# A nanobody at a helix and strand site on an Hsp90 activator-like protein

A tyrosine set among acidic residues on a helix is the most distinctive feature of this site on the Activator of Hsp90 ATPase homolog 1-like protein from Bacteroidota. The site also takes in aliphatic side chains further along the helix and parts of the neighbouring β-strands.

Target sequence: MADIKKKVIVDTDSEKTFRVFLQDLGNWWPKAYTWSQDQLVALKVNPIVNGFFTEIGPYGFQSDWGRITKIDDNSITFYWQIGPSRAPEPNPERASEVEISFNNENGYTKILLEHRNFSKHGTEGDTYEEMMASSEGWDYILATFVEYLLTKAP

The binder is a nanobody (VHH) of 125 residues, with this starting sequence: QVQLVESGGGLVQAGGSLRLACIASGRTFSDLNMAWFRQAPGKEREFVAAILASGGFTYYGESVKGRFTISRDNAKNTVYLQMNRLKPEDTAVYFCAASDIDDFSFSFRGRYKFWGQGTQVTVSS

Computed backbone of the complex, before any changes:
Amino acid sequence: MADIKKKVIVDTDSEKTFRVFLQDLGNWWPKAYTWSQDQLVALKVNPIVNGFFTEIGPYGFQSDWGRITKIDDNSITFYWQIGPSRAPEPNPERASEVEISFNNENGYTKILLEHRNFSKHGTEGDTYEEMMASSEGWDYILATFVEYLLTKAP
Amino acid sequence: QVQLVESGGGLVQAGGSLRLACIASGRTFSDLNMAWFRQAPGKEREFVAAILASGGFTYYGESVKGRFTISRDNAKNTVYLQMNRLKPEDTAVYFCAASDIDDFSFSFRGRYKFWGQGTQVTVSS
Repeated sequence: MADIKKKVIVDTDSEKTFRVFLQDLGNWWPKAYTWSQDQLVALKVNPIVNGFFTEIGPYGFQSDWGRITKIDDNSITFYWQIGPSRAPEPNPERASEVEISFNNENGYTKILLEHRNFSKHGTEGDTYEEMMASSEGWDYILATFVEYLLTKAP
Repeated sequence: QVQLVESGGGLVQAGGSLRLACIASGRTFSDLNMAWFRQAPGKEREFVAAILASGGFTYYGESVKGRFTISRDNAKNTVYLQMNRLKPEDTAVYFCAASDIDDFSFSFRGRYKFWGQGTQVTVSS
């Protein structure tokens, strides 16, 4: 059972980096990696335990990406409730888990991402993990965040 | 060990163009992530552009996006920075940098182990 582990280091301090990650989610997350795509209205995070990541799209569309299971001043853990077919997964027992931490390192931020428990998505879990681990998965998503962060003042 | 030598700097009028080159030696160039950074007087070294070893993906600092183009020629062990529509604010020493770590920390100057001596670019108004 393979877990995905990604590391990115940025010059921005950890409090700002984490804040931008969550508060600007709808500005930086790749629209092609959403159900709403070019018609995306918003991505919202309620940053508390049992809060949700929520996609808001056209014509009243709303769907949750997952429920937050842990959050503190430098990290967030949530269920990934999007199945291999890209359908919403309302049952958290069939969801994988993402943990992202923003660690201060001498004025820089080390972002650590771990995505685990892909077997809970069922028989397509290994293929799903391979796609998310690839250059088209979390690598691409994190690169768009780093690129977005360059638009913010130092 | 990698040695990087920049060239192509100089004085240019605002609105003009320059092409910087950086020749790498001492290691397989095709394995290296390459970047350009710049430093204006009294300021910290600033990310300009990067081109990754695998995939050829390119990334740009906000102030240069749409005006600068990074490219590489693996046969010549050279990375280029084409700088168009230059502004006085682009005046700086431009540094070539290389990393043998293939990740998405492309804007972090501490990721890059190998650095050139820099080439001065001066844009007059």

Both chains are numbered sequentially, without an antibody numbering scheme. Every structure and change in binding described here is computed, and none is measured. Each step makes one substitution in the incumbent, the best design so far.

## The CDR3 loop

In the first step, the D102->N variant is predicted to bind the target less well than the starting design. The substitution replaces a carboxylate in CDR3 with a neutral amide of similar size. Neither design can be placed reliably on the target, so no contact explains the loss.

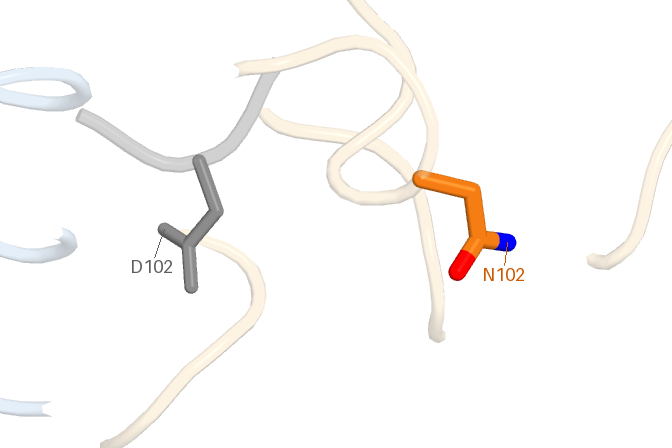
Binder substitution D102->N, with the old side chain gray and the new one orange; target residues, blue in the close-ups, are too distant to be drawn here. These views use one predicted model apiece and draw its polar contacts as dashes; some don't hold up in repeat predictions, and the text doesn't count them.

S105->D is expected to weaken binding. It adds a negative charge to the loop, whereas the previous step removes one, so net charge alone seems a poor guide. The binding geometry is uncertain with either residue.

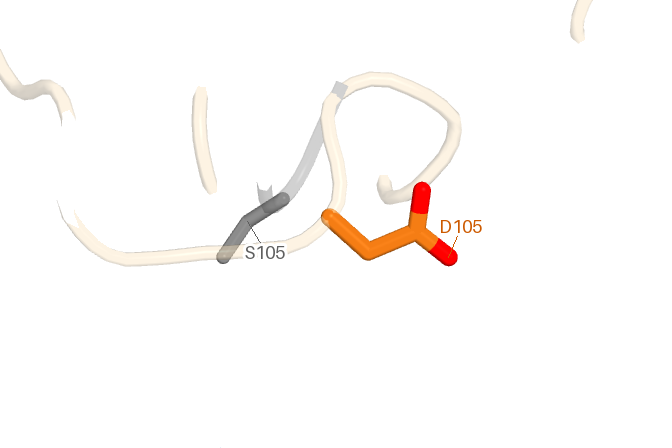
Binder substitution S105->D, with no target residue near enough to be drawn.

The R109->P variant loses predicted affinity. Proline removes a positive charge and restricts the CDR3 backbone, but without a dependable model of the complex these effects cannot be separated.

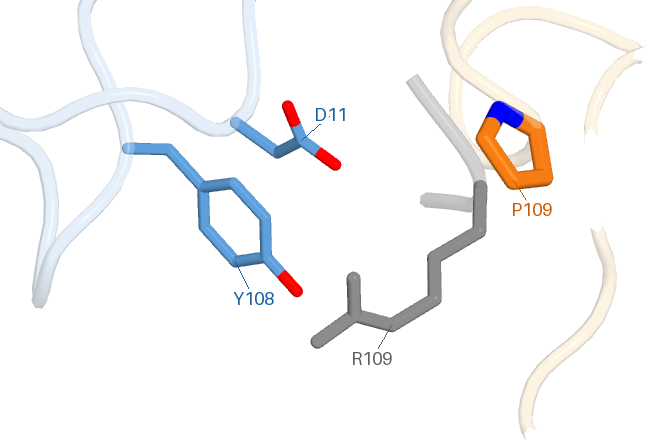
Binder substitution R109->P, with target residues D11 and Y108.

With F106->V, the binder is computed to bind more weakly than the incumbent. An aromatic ring in CDR3 gives way to a short, branched side chain. Lost hydrophobic surface is a possible cause, although there are no trustworthy contacts to confirm it.

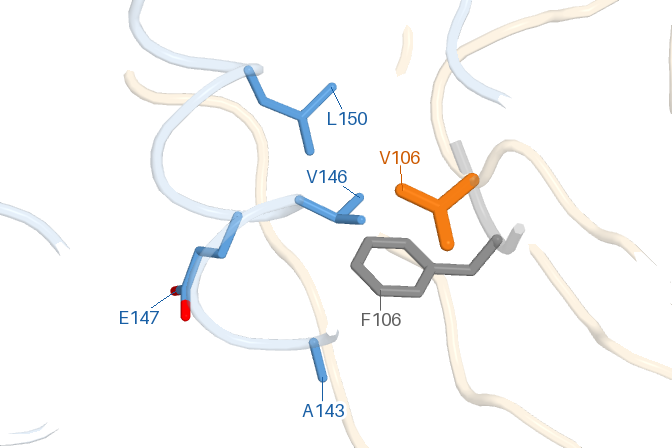
Binder substitution F106->V, with target residues A143, V146, E147 and L150.

For F108->I, the prediction is reduced binding. Isoleucine keeps this CDR3 position hydrophobic but lacks the flat ring. The binder's placement is unresolved before and after the change.

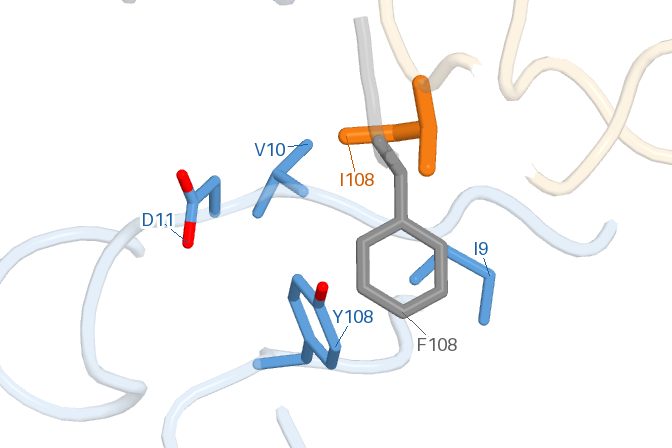
Binder substitution F108->I, with target residues I9, V10, D11 and Y108.

The F108->W variant is also modelled as a poorer binder. Tryptophan retains aromatic character and adds bulk, which suggests that aromaticity alone is insufficient, though again no reliable contacts are available. The starting design remains the incumbent.

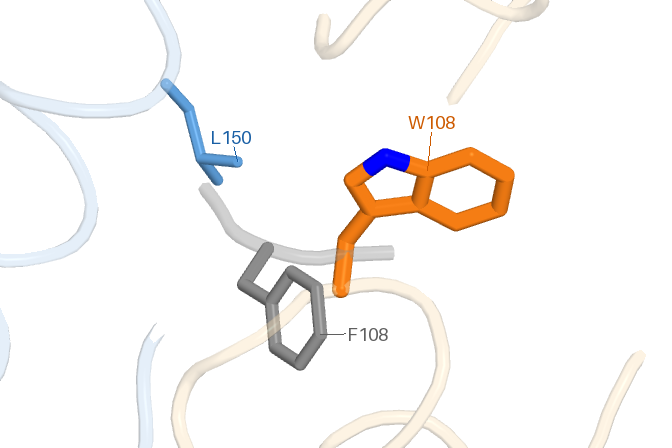
Binder substitution F108->W, with target residue L150.

## CDR2 and the start of the helix

F57->R is expected to improve binding, and the variant becomes the incumbent. With phenylalanine at this CDR2 position, the binder has no well-defined orientation on the target. With arginine it acquires one, in which R57 forms a salt bridge with target E136 and lies against target Y140, the helix tyrosine. Arginine plausibly suits this patch because it can pack on a ring while also pairing with a nearby carboxylate, whereas phenylalanine offers only the packing.

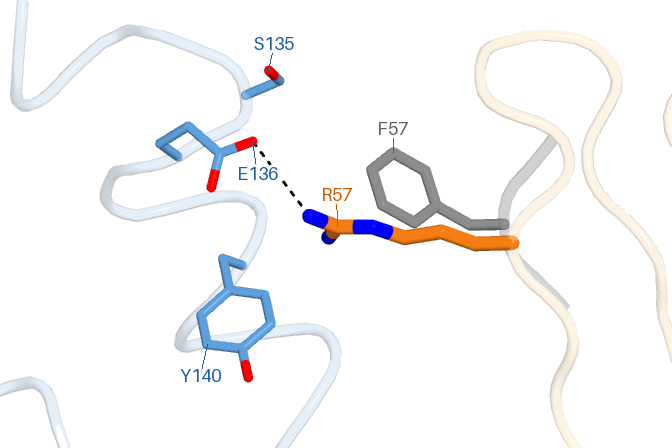
Binder substitution F57->R, with target residues S135, E136 and Y140.

## CDR3 between strand and helix

The F108->S variant, which inherits R57, loses a great deal of predicted affinity. In the incumbent, binder F108 rests on the target strand residues I9 and Y108. Serine is probably too small and polar to cover that surface, and the complex is no longer modelled with confidence.

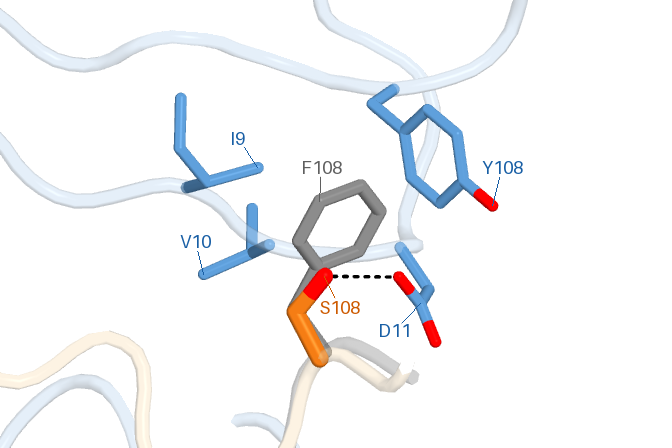
Binder substitution F108->S, with target residues I9, V10, D11 and Y108.

With S105->F, computed binding is far weaker than the incumbent's. Binder S105 hydrogen-bonds to the backbone of target I9 and packs against the same residue, while the variant has no settled position. Together with the aspartate result, this suggests that the strand accommodates a small, neutral hydrogen-bonding residue better than bulk or charge.

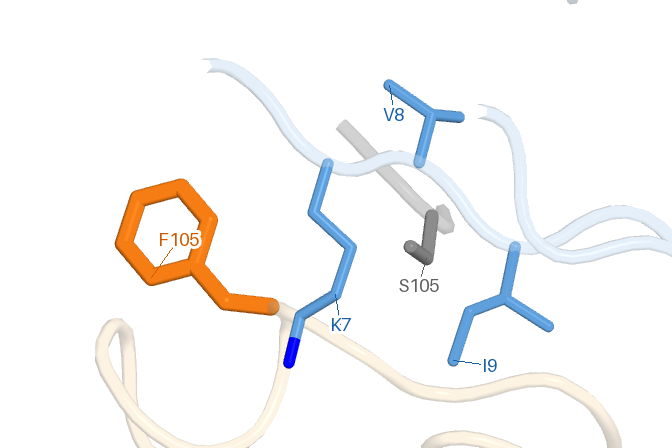
Binder substitution S105->F, with target residues K7, V8 and I9.

For F108->L, the prediction is sharply reduced binding. Leucine is a conservative replacement in terms of hydrophobicity, yet the packing on target I9 and Y108 gives way to an uncertain complex. Since isoleucine, tryptophan and serine also fall short, the position appears to depend on both the size and the planar shape of phenylalanine.

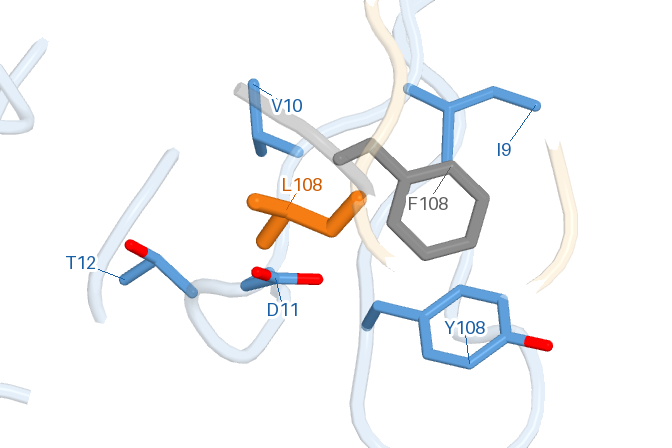
Binder substitution F108->L, with target residues I9, V10, D11, T12 and Y108.

The F106->W variant is predicted to bind much worse. Binder F106 lies against V146 and E147 on the target helix, and with tryptophan no reliable arrangement emerges. The larger ring may crowd a surface that the earlier valine is too short to cover.

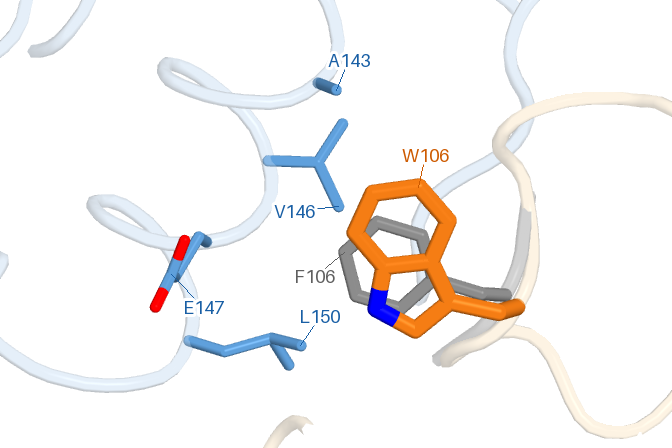
Binder substitution F106->W, with target residues A143, V146, E147 and L150.

F104->V is expected to improve binding greatly, and it joins R57 in the new incumbent. Phenylalanine at this CDR3 position touches D139 and A143 on the target helix. Valine keeps those contacts and also reaches target L142 in the helix and V8 in the strand. The smaller side chain thus has the broader set of neighbours, probably because it can settle between helix and strand where the ring cannot.

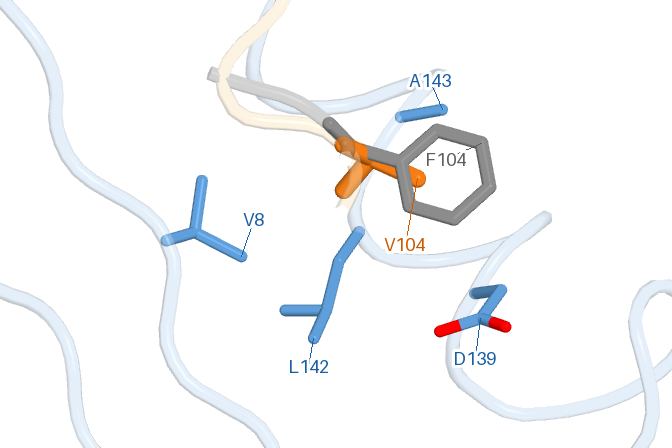
Binder substitution F104->V, with target residues V8, D139, L142 and A143.

The R111->G variant suffers a large loss of predicted affinity. Binder R111 sits close to target K7, so the substitution removes an apparently unfavorable pairing of positive charges, yet the variant cannot be confidently positioned. The contacts do not explain this result. Arginine may support the conformation of CDR3, or glycine may leave the loop too flexible.

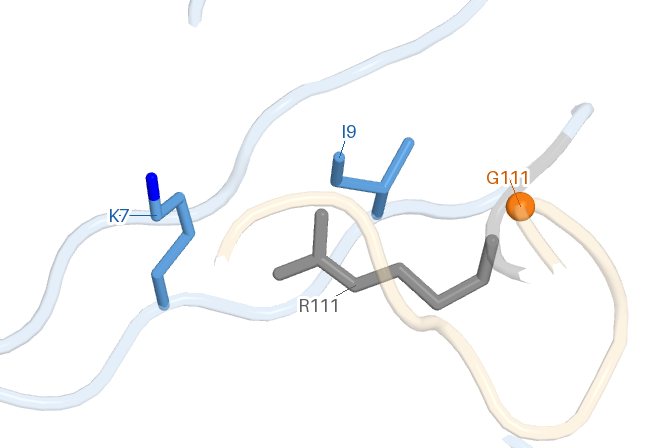
Binder substitution R111->G, with target residues K7 and I9.

## CDR2 along the helix face

With Y59->M, the binder is modelled as binding more weakly than the incumbent. Binder Y59 packs against target A143 and E147, whereas methionine only grazes E147. Nearby, binder R57 gains hydrogen bonds to target T144 and the backbone of target Y140, along with packing on A143, but loses its salt bridge to target E136. The new contacts apparently do not compensate, and the tyrosine may serve both to cover the helix and to keep the arginine in place.

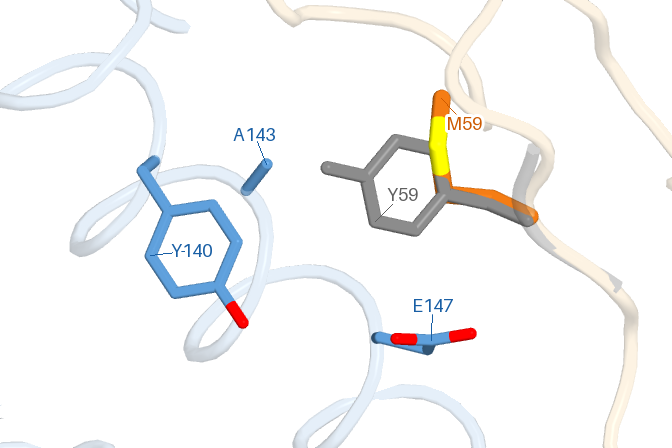
Binder substitution Y59->M, with target residues Y140, A143 and E147.

For R57->H, the prediction is essentially unchanged binding, and the incumbent keeps its arginine. In that design, binder R57 forms the salt bridge with target E136, packs against Y140 and hydrogen-bonds to the backbone of S135. Histidine lacks the S135 bond, but it stays on Y140 and hydrogen-bonds to E136. A full positive charge therefore seems dispensable. What arginine and histidine share, and phenylalanine lacks, is a polar group able to engage the glutamate.

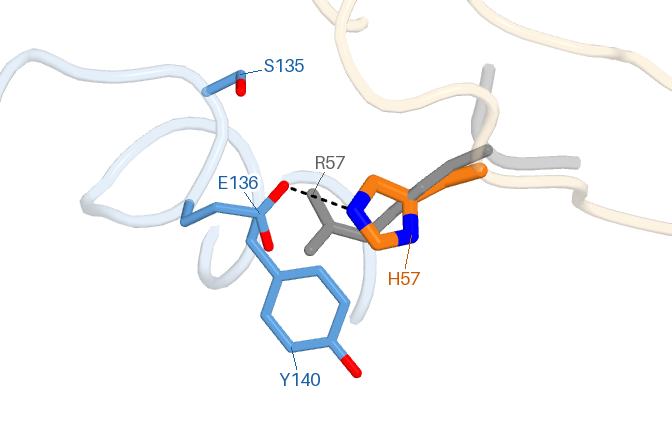
Binder substitution R57->H, with target residues S135, E136 and Y140.

## The interface as a whole

The best design overall carries F57->R and F104->V. It is predicted to bind far better than the starting design, and its interface is modelled with confidence.

Final sequence: QVQLVESGGGLVQAGGSLRLACIASGRTFSDLNMAWFRQAPGKEREFVAAILASGGRTYYGESVKGRFTISRDNAKNTVYLQMNRLKPEDTAVYFCAASDIDDVSFSFRGRYKFWGQGTQVTVSS

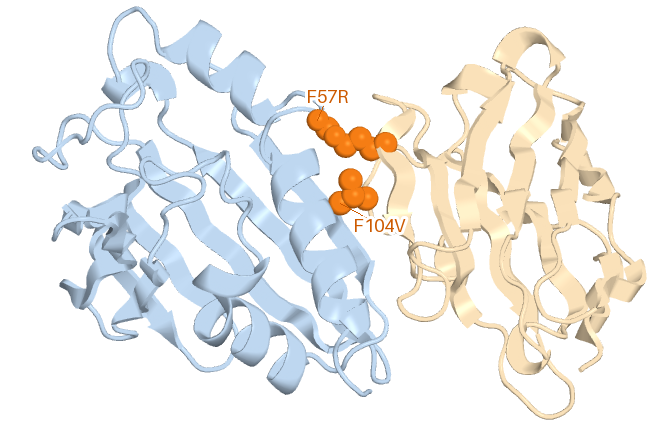
The final complex, with the target pale blue, the binder pale orange and the side chains that differ from the start shown as orange spheres.

The predictions favor a binder whose CDR3 spans the target's helix and strands with closely fitted side chains. At binder position 104, they favor a compact hydrophobic residue that reaches target V8 and L142, and at 105 a serine that bonds to the backbone of target I9. Phenylalanine is preferred over every alternative tried at binder positions 106 and 108. The former lies on target A143, V146 and E147, and the latter on target I9 and Y108.

In CDR2, the predictions favor arginine or histidine at position 57, combining packing on target Y140 with a polar contact to E136, and tyrosine at 59 against the helix. Further along that helix, binder K65 and the backbone of Y60 engage target E147, binder F47 and S107 meet target L150, and binder E62 touches target T151. These binder positions are not varied, so their preferences remain unknown.

The changes to avoid, by the same predictions, are a bulky ring at binder position 104, bulk or negative charge at 105, smaller or larger replacements for the phenylalanines at 106 and 108, and methionine at 59. Binder D102, R109 and R111 are also favored over the replacements tried, even though no attractive contact with the target accounts for them.